Antibody Fv mutations against a Burkholderia multiubiquitin domain-containing protein

An aspartate paired with an antibody arginine marks the modelled site on this multiubiquitin domain-containing protein from the Burkholderia cepacia complex. All structures and binding effects here come from computed complexes, not measurements.

Target sequence: MNQTGTEAAETLRPEQHKVYVNTEEKIVEGKFLAFQEVVKLAFPDGPFGDRIVYSVLYHYEHETQEYTLDKGQKVEVRNGMVFDVDNADRS

Starting Fv: VH: EVQLVQSGAEVKKPGESLKISCKGSGYTFTKFYIGWVRQMPGKGLEWMGIIYTFINGARYSPSFQGQVTISADKSISTAYLQWSSLKASDTAMYYCARRQGPSGKNLFWGQGTLVTVSS VL: DIQMTQSPSSLSASVGDRVTITCRASQSINNFLNWYQQKPGKAPKLLIYAASNLQSGVPSRFSGSGSGTDFTLTISSLQPEDFATYYCQQSNNSPYTFGQGTKVEVK

Predicted structure:
Amino acid sequence: MNQTGTEAAETLRPEQHKVYVNTEEKIVEGKFLAFQEVVKLAFPDGPFGDRIVYSVLYHYEHETQEYTLDKGQKVEVRNGMVFDVDNADRS
Amino acid sequence: EVQLVQSGAEVKKPGESLKISCKGSGYTFTKFYIGWVRQMPGKGLEWMGIIYTFINGARYSPSFQGQVTISADKSISTAYLQWSSLKASDTAMYYCARRQGPSGKNLFWGQGTLVTVSS
Amino acid sequence: DIQMTQSPSSLSASVGDRVTITCRASQSINNFLNWYQQKPGKAPKLLIYAASNLQSGVPSRFSGSGSGTDFTLTISSLQPEDFATYYCQQSNNSPYTFGQGTKVEVK
Repeated sequence: MNQTGTEAAETLRPEQHKVYVNTEEKIVEGKFLAFQEVVKLAFPDGPFGDRIVYSVLYHYEHETQEYTLDKGQKVEVRNGMVFDVDNADRS
Repeated sequence: EVQLVQSGAEVKKPGESLKISCKGSGYTFTKFYIGWVRQMPGKGLEWMGIIYTFINGARYSPSFQGQVTISADKSISTAYLQWSSLKASDTAMYYCARRQGPSGKNLFWGQGTLVTVSS
Repeated sequence: DIQMTQSPSSLSASVGDRVTITCRASQSINNFLNWYQQKPGKAPKLLIYAASNLQSGVPSRFSGSGSGTDFTLTISSLQPEDFATYYCQQSNNSPYTFGQGTKVEVK
């Protein structure tokens, strides 16, 4: 937690990581992010339910490979990770 | 109103460099990604790569890795596709497309830029 | 890379016909499959996203179905403006590959 004057640079504690979720910077804590945690970061109010399918793609800051994070999985968090999250109604 | 306006048609010779542009308007540029698609004359659509505009991070299809450079200048809401040395086989229509997430929702296409490389 | 195979490559149809185009992915893409229409000299136009969701402004005669690896675009009653080339594209994994296209021609 950084709490400084009017123009403070953000300072991360060792257990904190800066990631991007749908273009927005997020500060997360811990070694891992689970699928549902990433979904909630992107869509805190849903929609949720059996008819809603979420897709979570991610890549590491300096890598060209993109990965899928599947429901029920988690990923090791690193600074600069980019998450791309969307949903669709299953019909 | 969302618009993606691409730069005009180009006629080039093999070996020349080229940088074509895709300017977004009517939306917040850094909230959407810009993909590039090639269509050779009489052929189908080929996904080339994407620019994550908010971090200026490019990702490429393996077929295009090292063949082109994708970049953006978010201060003017513009994405670029660039060749250092054109080949006759680069003759094609090039489209930019706005993308937000995996579902394709809110996807929007530019009008295309015809690149002709005569040899 | 996920390969997308469309069938047929072309078809001839009359106004009023029911037209069905299929798209098969080489591995599961869940339901993240888009359908586009393209007319000569024009940019592609999104019809269906996420397999079955109709894009705003697209006529209800267009519908999509499927999940996993097998997907279908249906035009329930072909109209004169529907003669075009149709492409599927998976958006589950980079690179976001297209099918080879299906040309729908006047019979």

Numbering is sequential along each chain. Antibody residues are labelled heavy-chain or light-chain, and each round mutates the working design, the best so far.

1. Heavy-chain Tyr52Ile (CDR-H2) is paired with light-chain Ala50Leu (CDR-L2). The tyrosine rests against target His59 and Val82 and hydrogen-bonds to Glu66, while the alanine grazes target Ala88. Predicted effect on affinity: strongly detrimental. No reliable binding mode emerges. Losing the ring and hydroxyl is a plausible cause, though the larger leucine may contribute.

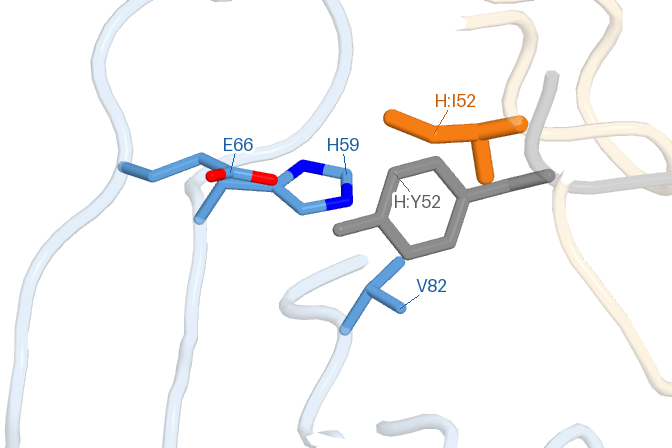
Heavy-chain Tyr52Ile, with the old side chain gray, the new one orange, and target His59, Glu66 and Val82 blue. Dashes in these pictures mark polar contacts in a single prediction; some don't hold up in repeat predictions, and the text doesn't count them.

2. Heavy-chain Ser103Arg replaces a CDR-H3 serine whose backbone and side chain hydrogen-bond to target Asp86. Introducing it decreases predicted affinity. The variant cannot be placed with confidence. Arginine complements aspartate in charge, but may be too long to substitute for a close-fitting hydroxyl.

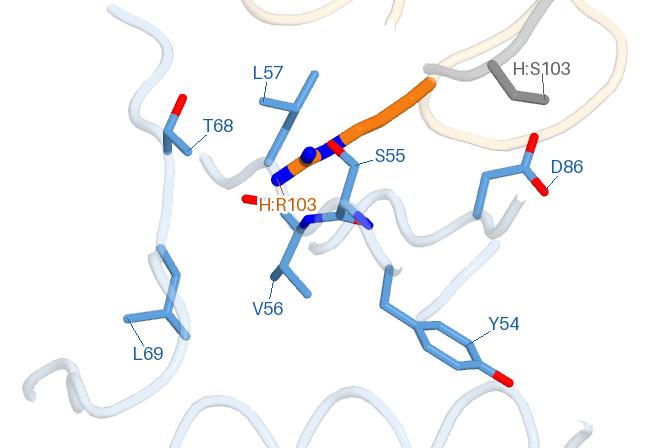
Heavy-chain Ser103Arg laid onto the earlier design's pose, with target Ser55, Leu57 and Asp86.

3. Heavy-chain Pro102Phe and Lys105Arg both alter CDR-H3. The proline lies against target Ser55, Leu57 and Asp86, and the lysine brushes target Asp86 and Asn87. With these in place, the antibody is expected to bind worse. Its position becomes uncertain, perhaps because phenylalanine crowds the target's strands, although the mutations are not tested separately.

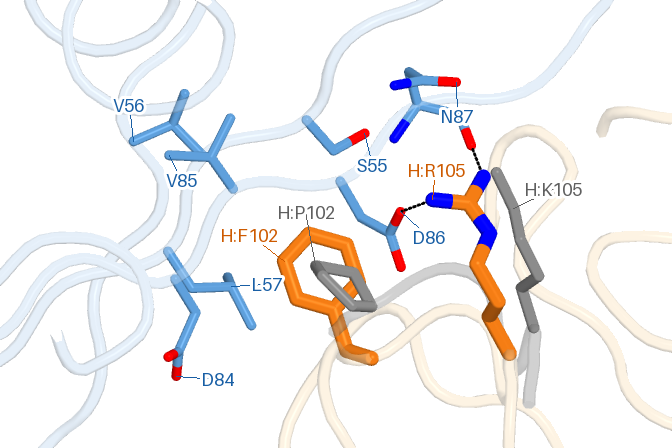
Heavy-chain Pro102Phe and Lys105Arg with target Ser55, Leu57, Asp86 and Asn87.

4. Heavy-chain Thr30Ser and Pro102Lys change a CDR-H1 threonine that skims target Thr23 and the same proline over target Ser55, Leu57 and Asp86. Predicted effect on affinity: detrimental. The model offers no dependable contacts. Exchanging a rigid ring for a flexible, charged chain seems the likelier cause.

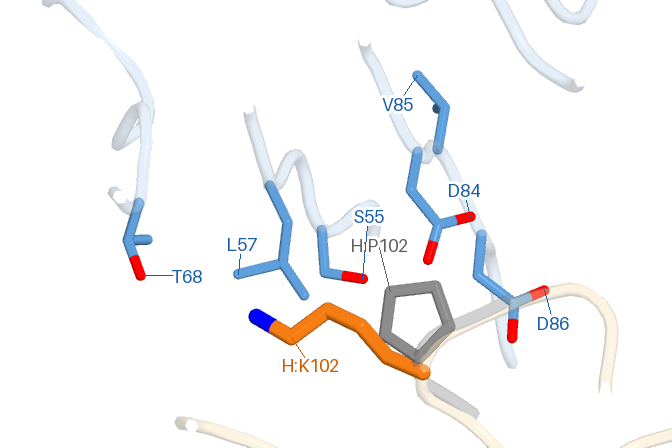
Heavy-chain Pro102Lys with target Ser55, Leu57, Asp84 and Asp86.

5. Heavy-chain Arg99Gln replaces the CDR-H3 arginine that forms a salt bridge with target Asp84. Introducing it lowers predicted affinity. Glutamine makes no lasting contact with the target, which suggests that this position needs arginine's charge and reach.

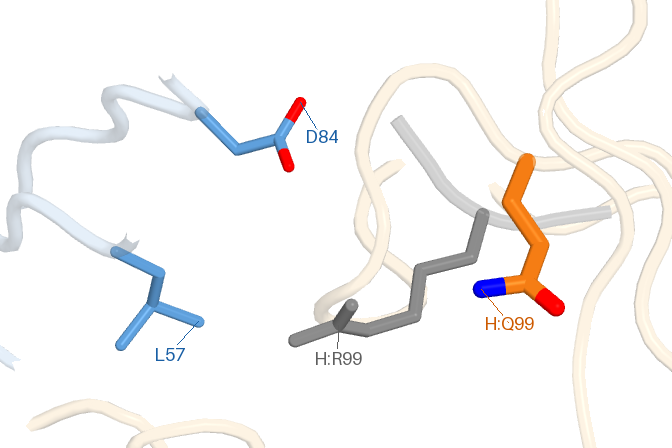
Heavy-chain Arg99Gln with target Leu57 and Asp84.

6. Heavy-chain Asn56Ser (CDR-H2) accompanies light-chain Phe32Asn (CDR-L1). The original asparagine has no stable target contact, while the phenylalanine covers target Val53, Tyr54 and Ser55. With both in place, the antibody is expected to bind far better, and this becomes the working design. Light-chain Asn32 hydrogen-bonds to target Ser55, heavy-chain Pro102 gains contact with target Val85, and the new serine remains unengaged. A smaller, polar side chain may suit target Ser55 and let CDR-H3 settle closer, but the credit belongs to the pair.

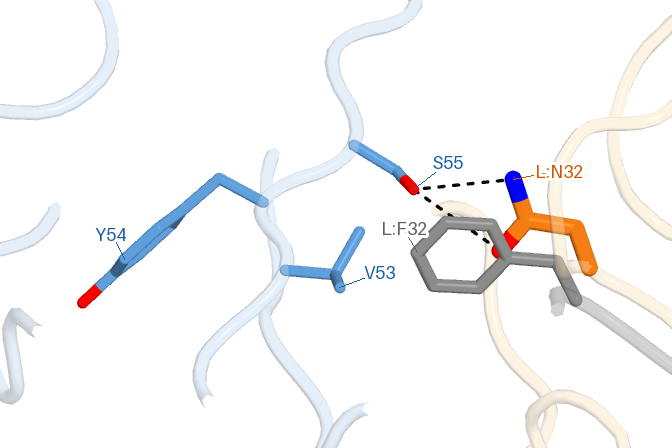
Light-chain Phe32Asn with target Val53, Tyr54 and Ser55.

7. Heavy-chain Pro102Trp replaces the proline, which now contacts target Ser55, Leu57 and Asp84 through Asp86. Predicted effect on affinity: strongly detrimental. No convincing complex forms in the model. Together with the phenylalanine and lysine variants, this single mutation suggests a need for a compact residue that holds the loop's shape.

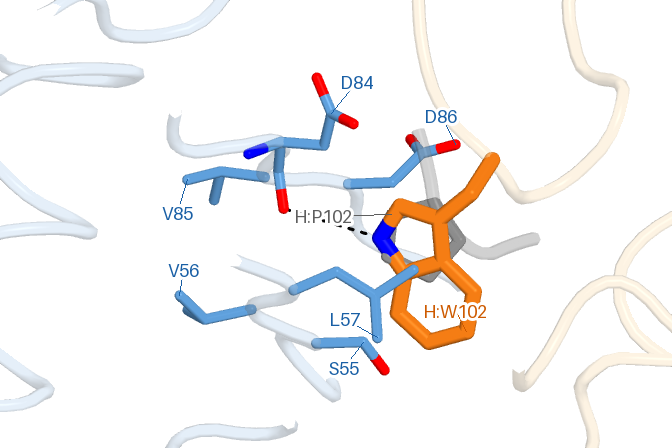
Heavy-chain Pro102Trp with target Ser55, Leu57 and Asp84 through Asp86.

8. Heavy-chain Gly101Asn (CDR-H3) comes with light-chain Asn53Asp (CDR-L2). The glycine lightly contacts target Asp84 through Asp86, and the original asparagine hydrogen-bonds to the backbone of target Asp89. Introducing them sharply decreases predicted affinity. The binding mode is unresolved. A side chain may not fit in glycine's place, and the added negative charge may be repelled by this acidic strand.

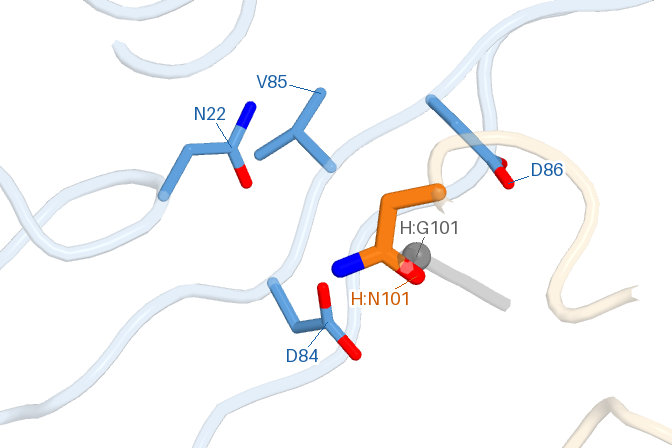
Heavy-chain Gly101Asn laid onto the earlier design's pose, with target Asn22 and Asp84 through Asp86.

9. Heavy-chain Asn106Arg (CDR-H3) is combined with light-chain Ser94Glu (CDR-L3). The asparagine has no persistent target contact, while the serine touches target Glu66 and hydrogen-bonds to it through its own backbone. With these in place, the antibody is expected to bind better, and both join the working design. The glutamate keeps the serine's contacts despite bringing like charges together, and the new arginine has no steady partner in this model. Heavy-chain Arg99 regains the starting design's salt bridge to target Asp84, while heavy-chain Arg59 loses its hydrogen bond to target His59. Extra positive charge near the acidic strand may help, but the contacts do not clearly explain the gain.

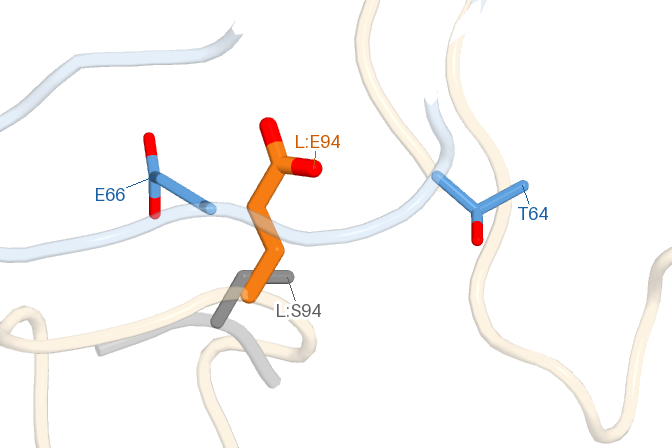
Light-chain Ser94Glu with target Thr64 and Glu66.

10. Heavy-chain Gly101Asp is paired with light-chain Asn92Thr (CDR-L3). The glycine backbone now hydrogen-bonds to target Asp84, and the asparagine grazes target Leu57, Glu66 and Thr68. Predicted effect on affinity: strongly detrimental. The antibody has no well-defined placement. Aspartate probably brings crowding and repulsion beside target Asp84 and Asp86, though the threonine may share the blame.

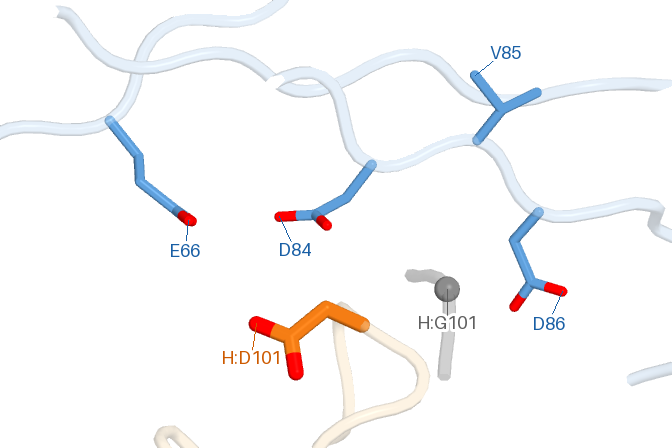
Heavy-chain Gly101Asp with target Glu66 and Asp84 through Asp86.

11. Heavy-chain Thr30Ser returns alongside light-chain Asn53His. The threonine just reaches target Thr23, and the asparagine hydrogen-bonds to the backbone of target Asp89. Introducing them greatly reduces predicted affinity. The serine backbone hydrogen-bonds to target Thr23, and histidine keeps the bond to target Asp89 while leaning on Ala88. Light-chain Tyr96 loses its packing against target Glu66, which may signal a shifted fit, but these changes hardly account for so large a drop.

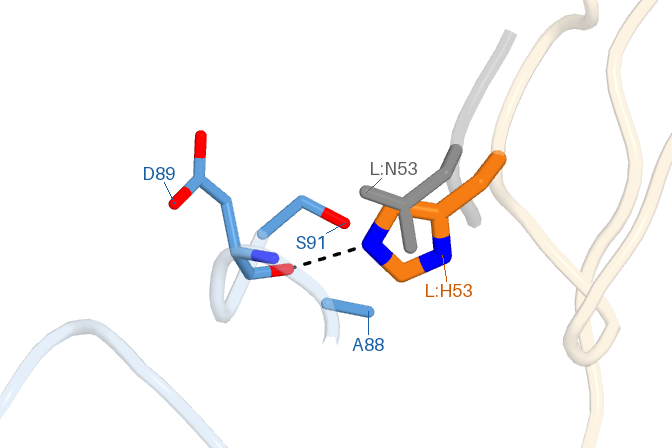
Light-chain Asn53His with target Ala88, Asp89 and Ser91.

12. Heavy-chain Gly57Ser changes a CDR-H2 glycine with no stable target contact. With it in place, the antibody is expected to bind better, and the mutation is carried forward. The serine does not engage the target either, so its contacts offer no explanation. Being less flexible than glycine, it may steady the loop.

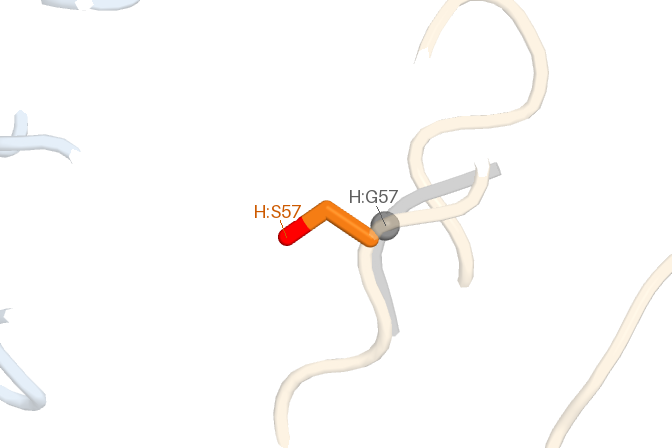
Heavy-chain Gly57Ser, with no target residue near enough to draw.

13. Heavy-chain Lys105Asn replaces a lysine that now forms a salt bridge with target Asp86 and hydrogen-bonds to the backbone and side chain of target Asn87. Predicted effect on affinity: detrimental. Asparagine only brushes target Asp86, presumably lacking both the length and the charge to sustain those interactions.

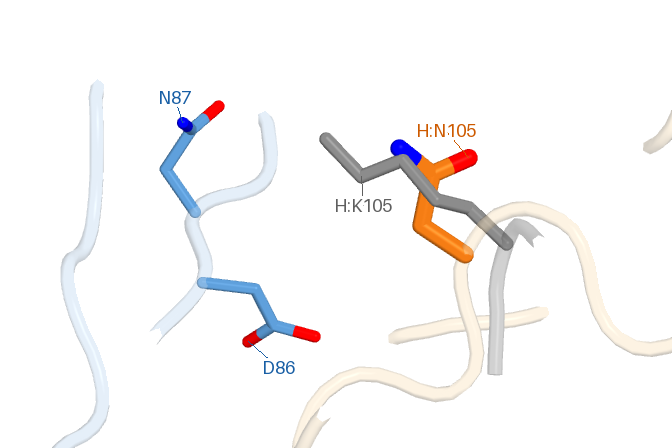
Heavy-chain Lys105Asn with target Asp86 and Asn87.

14. Heavy-chain Tyr33Leu (CDR-H1) is combined with heavy-chain Gly101Tyr. The original tyrosine lies against target Thr23 and Asp84, and both it and the glycine backbone hydrogen-bond to that aspartate. Introducing the pair sharply lowers predicted affinity. Leucine scarcely reaches target Asp84, and the new tyrosine rests on target Asp86. Heavy-chain Phe54, Pro102 and Ser103 lose their packing against target Val82, Val85 and Asp86, respectively. Lost hydrogen bonding and a loop displaced by added bulk could both contribute.

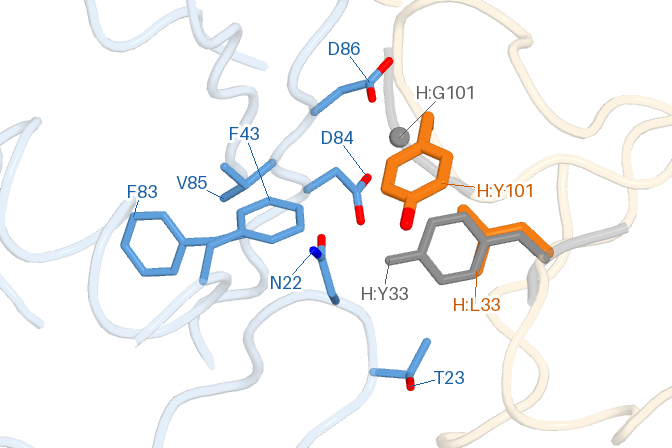
Heavy-chain Gly101Tyr and Tyr33Leu with target Thr23 and Asp84 through Asp86.

15. Heavy-chain Arg99Gln is paired with light-chain Glu94Gly. The arginine bridges to target Asp84, and the glutamate lies against target Glu66, with a backbone hydrogen bond to it. With these in place, the antibody is expected to bind far worse. Glutamine disengages, and glycine keeps only the backbone bond. Heavy-chain Tyr52 gains a hydrogen bond to target Glu66, but heavy-chain Gly101 loses its bond to target Asp84, and heavy-chain Arg59 loses contacts with target His59 and Thr64. Any relief of charge repulsion appears to be outweighed by these losses.

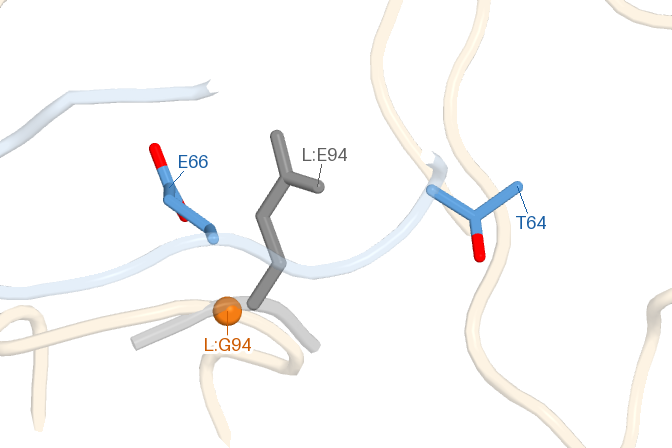
Light-chain Glu94Gly with target Thr64 and Glu66.

16. Heavy-chain Arg59Ser (CDR-H2) accompanies heavy-chain Ser103Arg. The original arginine rests on target His59 and hydrogen-bonds to the backbones of target Glu63 and Thr64, while the original serine touches and hydrogen-bonds to target Asp86. Predicted effect on affinity: strongly detrimental. No trustworthy arrangement emerges. Heavy-chain Ser103Arg is unfavorable alone in round 2, and releasing the target loop probably adds to the cost.

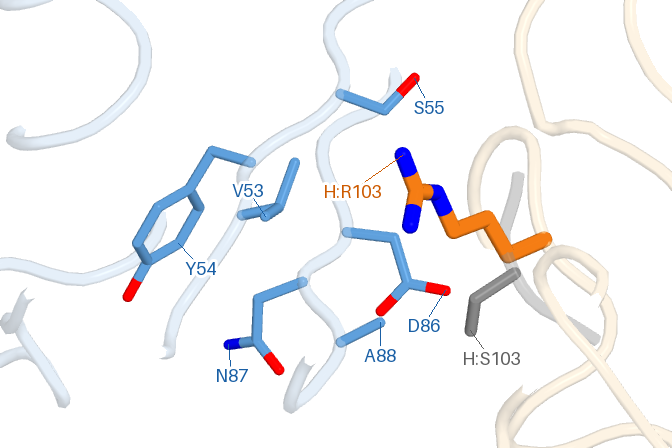
Heavy-chain Ser103Arg with target Val53, Ser55, Asp86 and Ala88.

The best design is the one from round 12, carrying heavy-chain Asn56Ser, Gly57Ser and Asn106Arg with light-chain Phe32Asn and Ser94Glu. It is predicted to bind far better than the start, and its interface is modelled with confidence.

Final Fv: VH: EVQLVQSGAEVKKPGESLKISCKGSGYTFTKFYIGWVRQMPGKGLEWMGIIYTFISSARYSPSFQGQVTISADKSISTAYLQWSSLKASDTAMYYCARRQGPSGKRLFWGQGTLVTVSS VL: DIQMTQSPSSLSASVGDRVTITCRASQSINNNLNWYQQKPGKAPKLLIYAASNLQSGVPSRFSGSGSGTDFTLTISSLQPEDFATYYCQQSNNEPYTFGQGTKVEVK

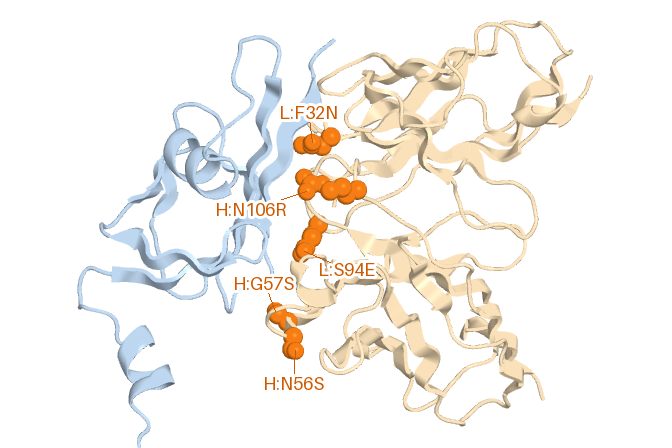
The final complex, with the target pale blue, the antibody pale orange, and side chains that differ from the start as orange spheres.

The predictions favor positive charge and hydrogen-bond donors along the target's acidic strand. Target Asp84 is met by heavy-chain Arg99, Tyr33 and the Gly101 backbone. Target Asp86 is met by heavy-chain Ser103, Lys105 and, in the final model, a salt bridge from heavy-chain Arg106. Placement matters: long basic side chains suit heavy-chain positions 99 and 105, while the glycine, proline and serine at 101 to 103 appear best left compact.

Around this core, the favored design keeps heavy-chain Tyr52, Phe54 and Ile55 over the patch formed by target Tyr20, His59 and Val82, with heavy-chain Arg59 reaching the neighboring loop. Light-chain Asn32 offers target Ser55 a small polar partner, and light-chain Glu94 and Tyr96 engage target Glu66, although no round isolates these surrounding residues. The predictions argue against adding bulk or charge at heavy-chain positions 101 to 103, and against trading the residues that form salt bridges with target Asp84 and Asp86 for shorter, neutral amides.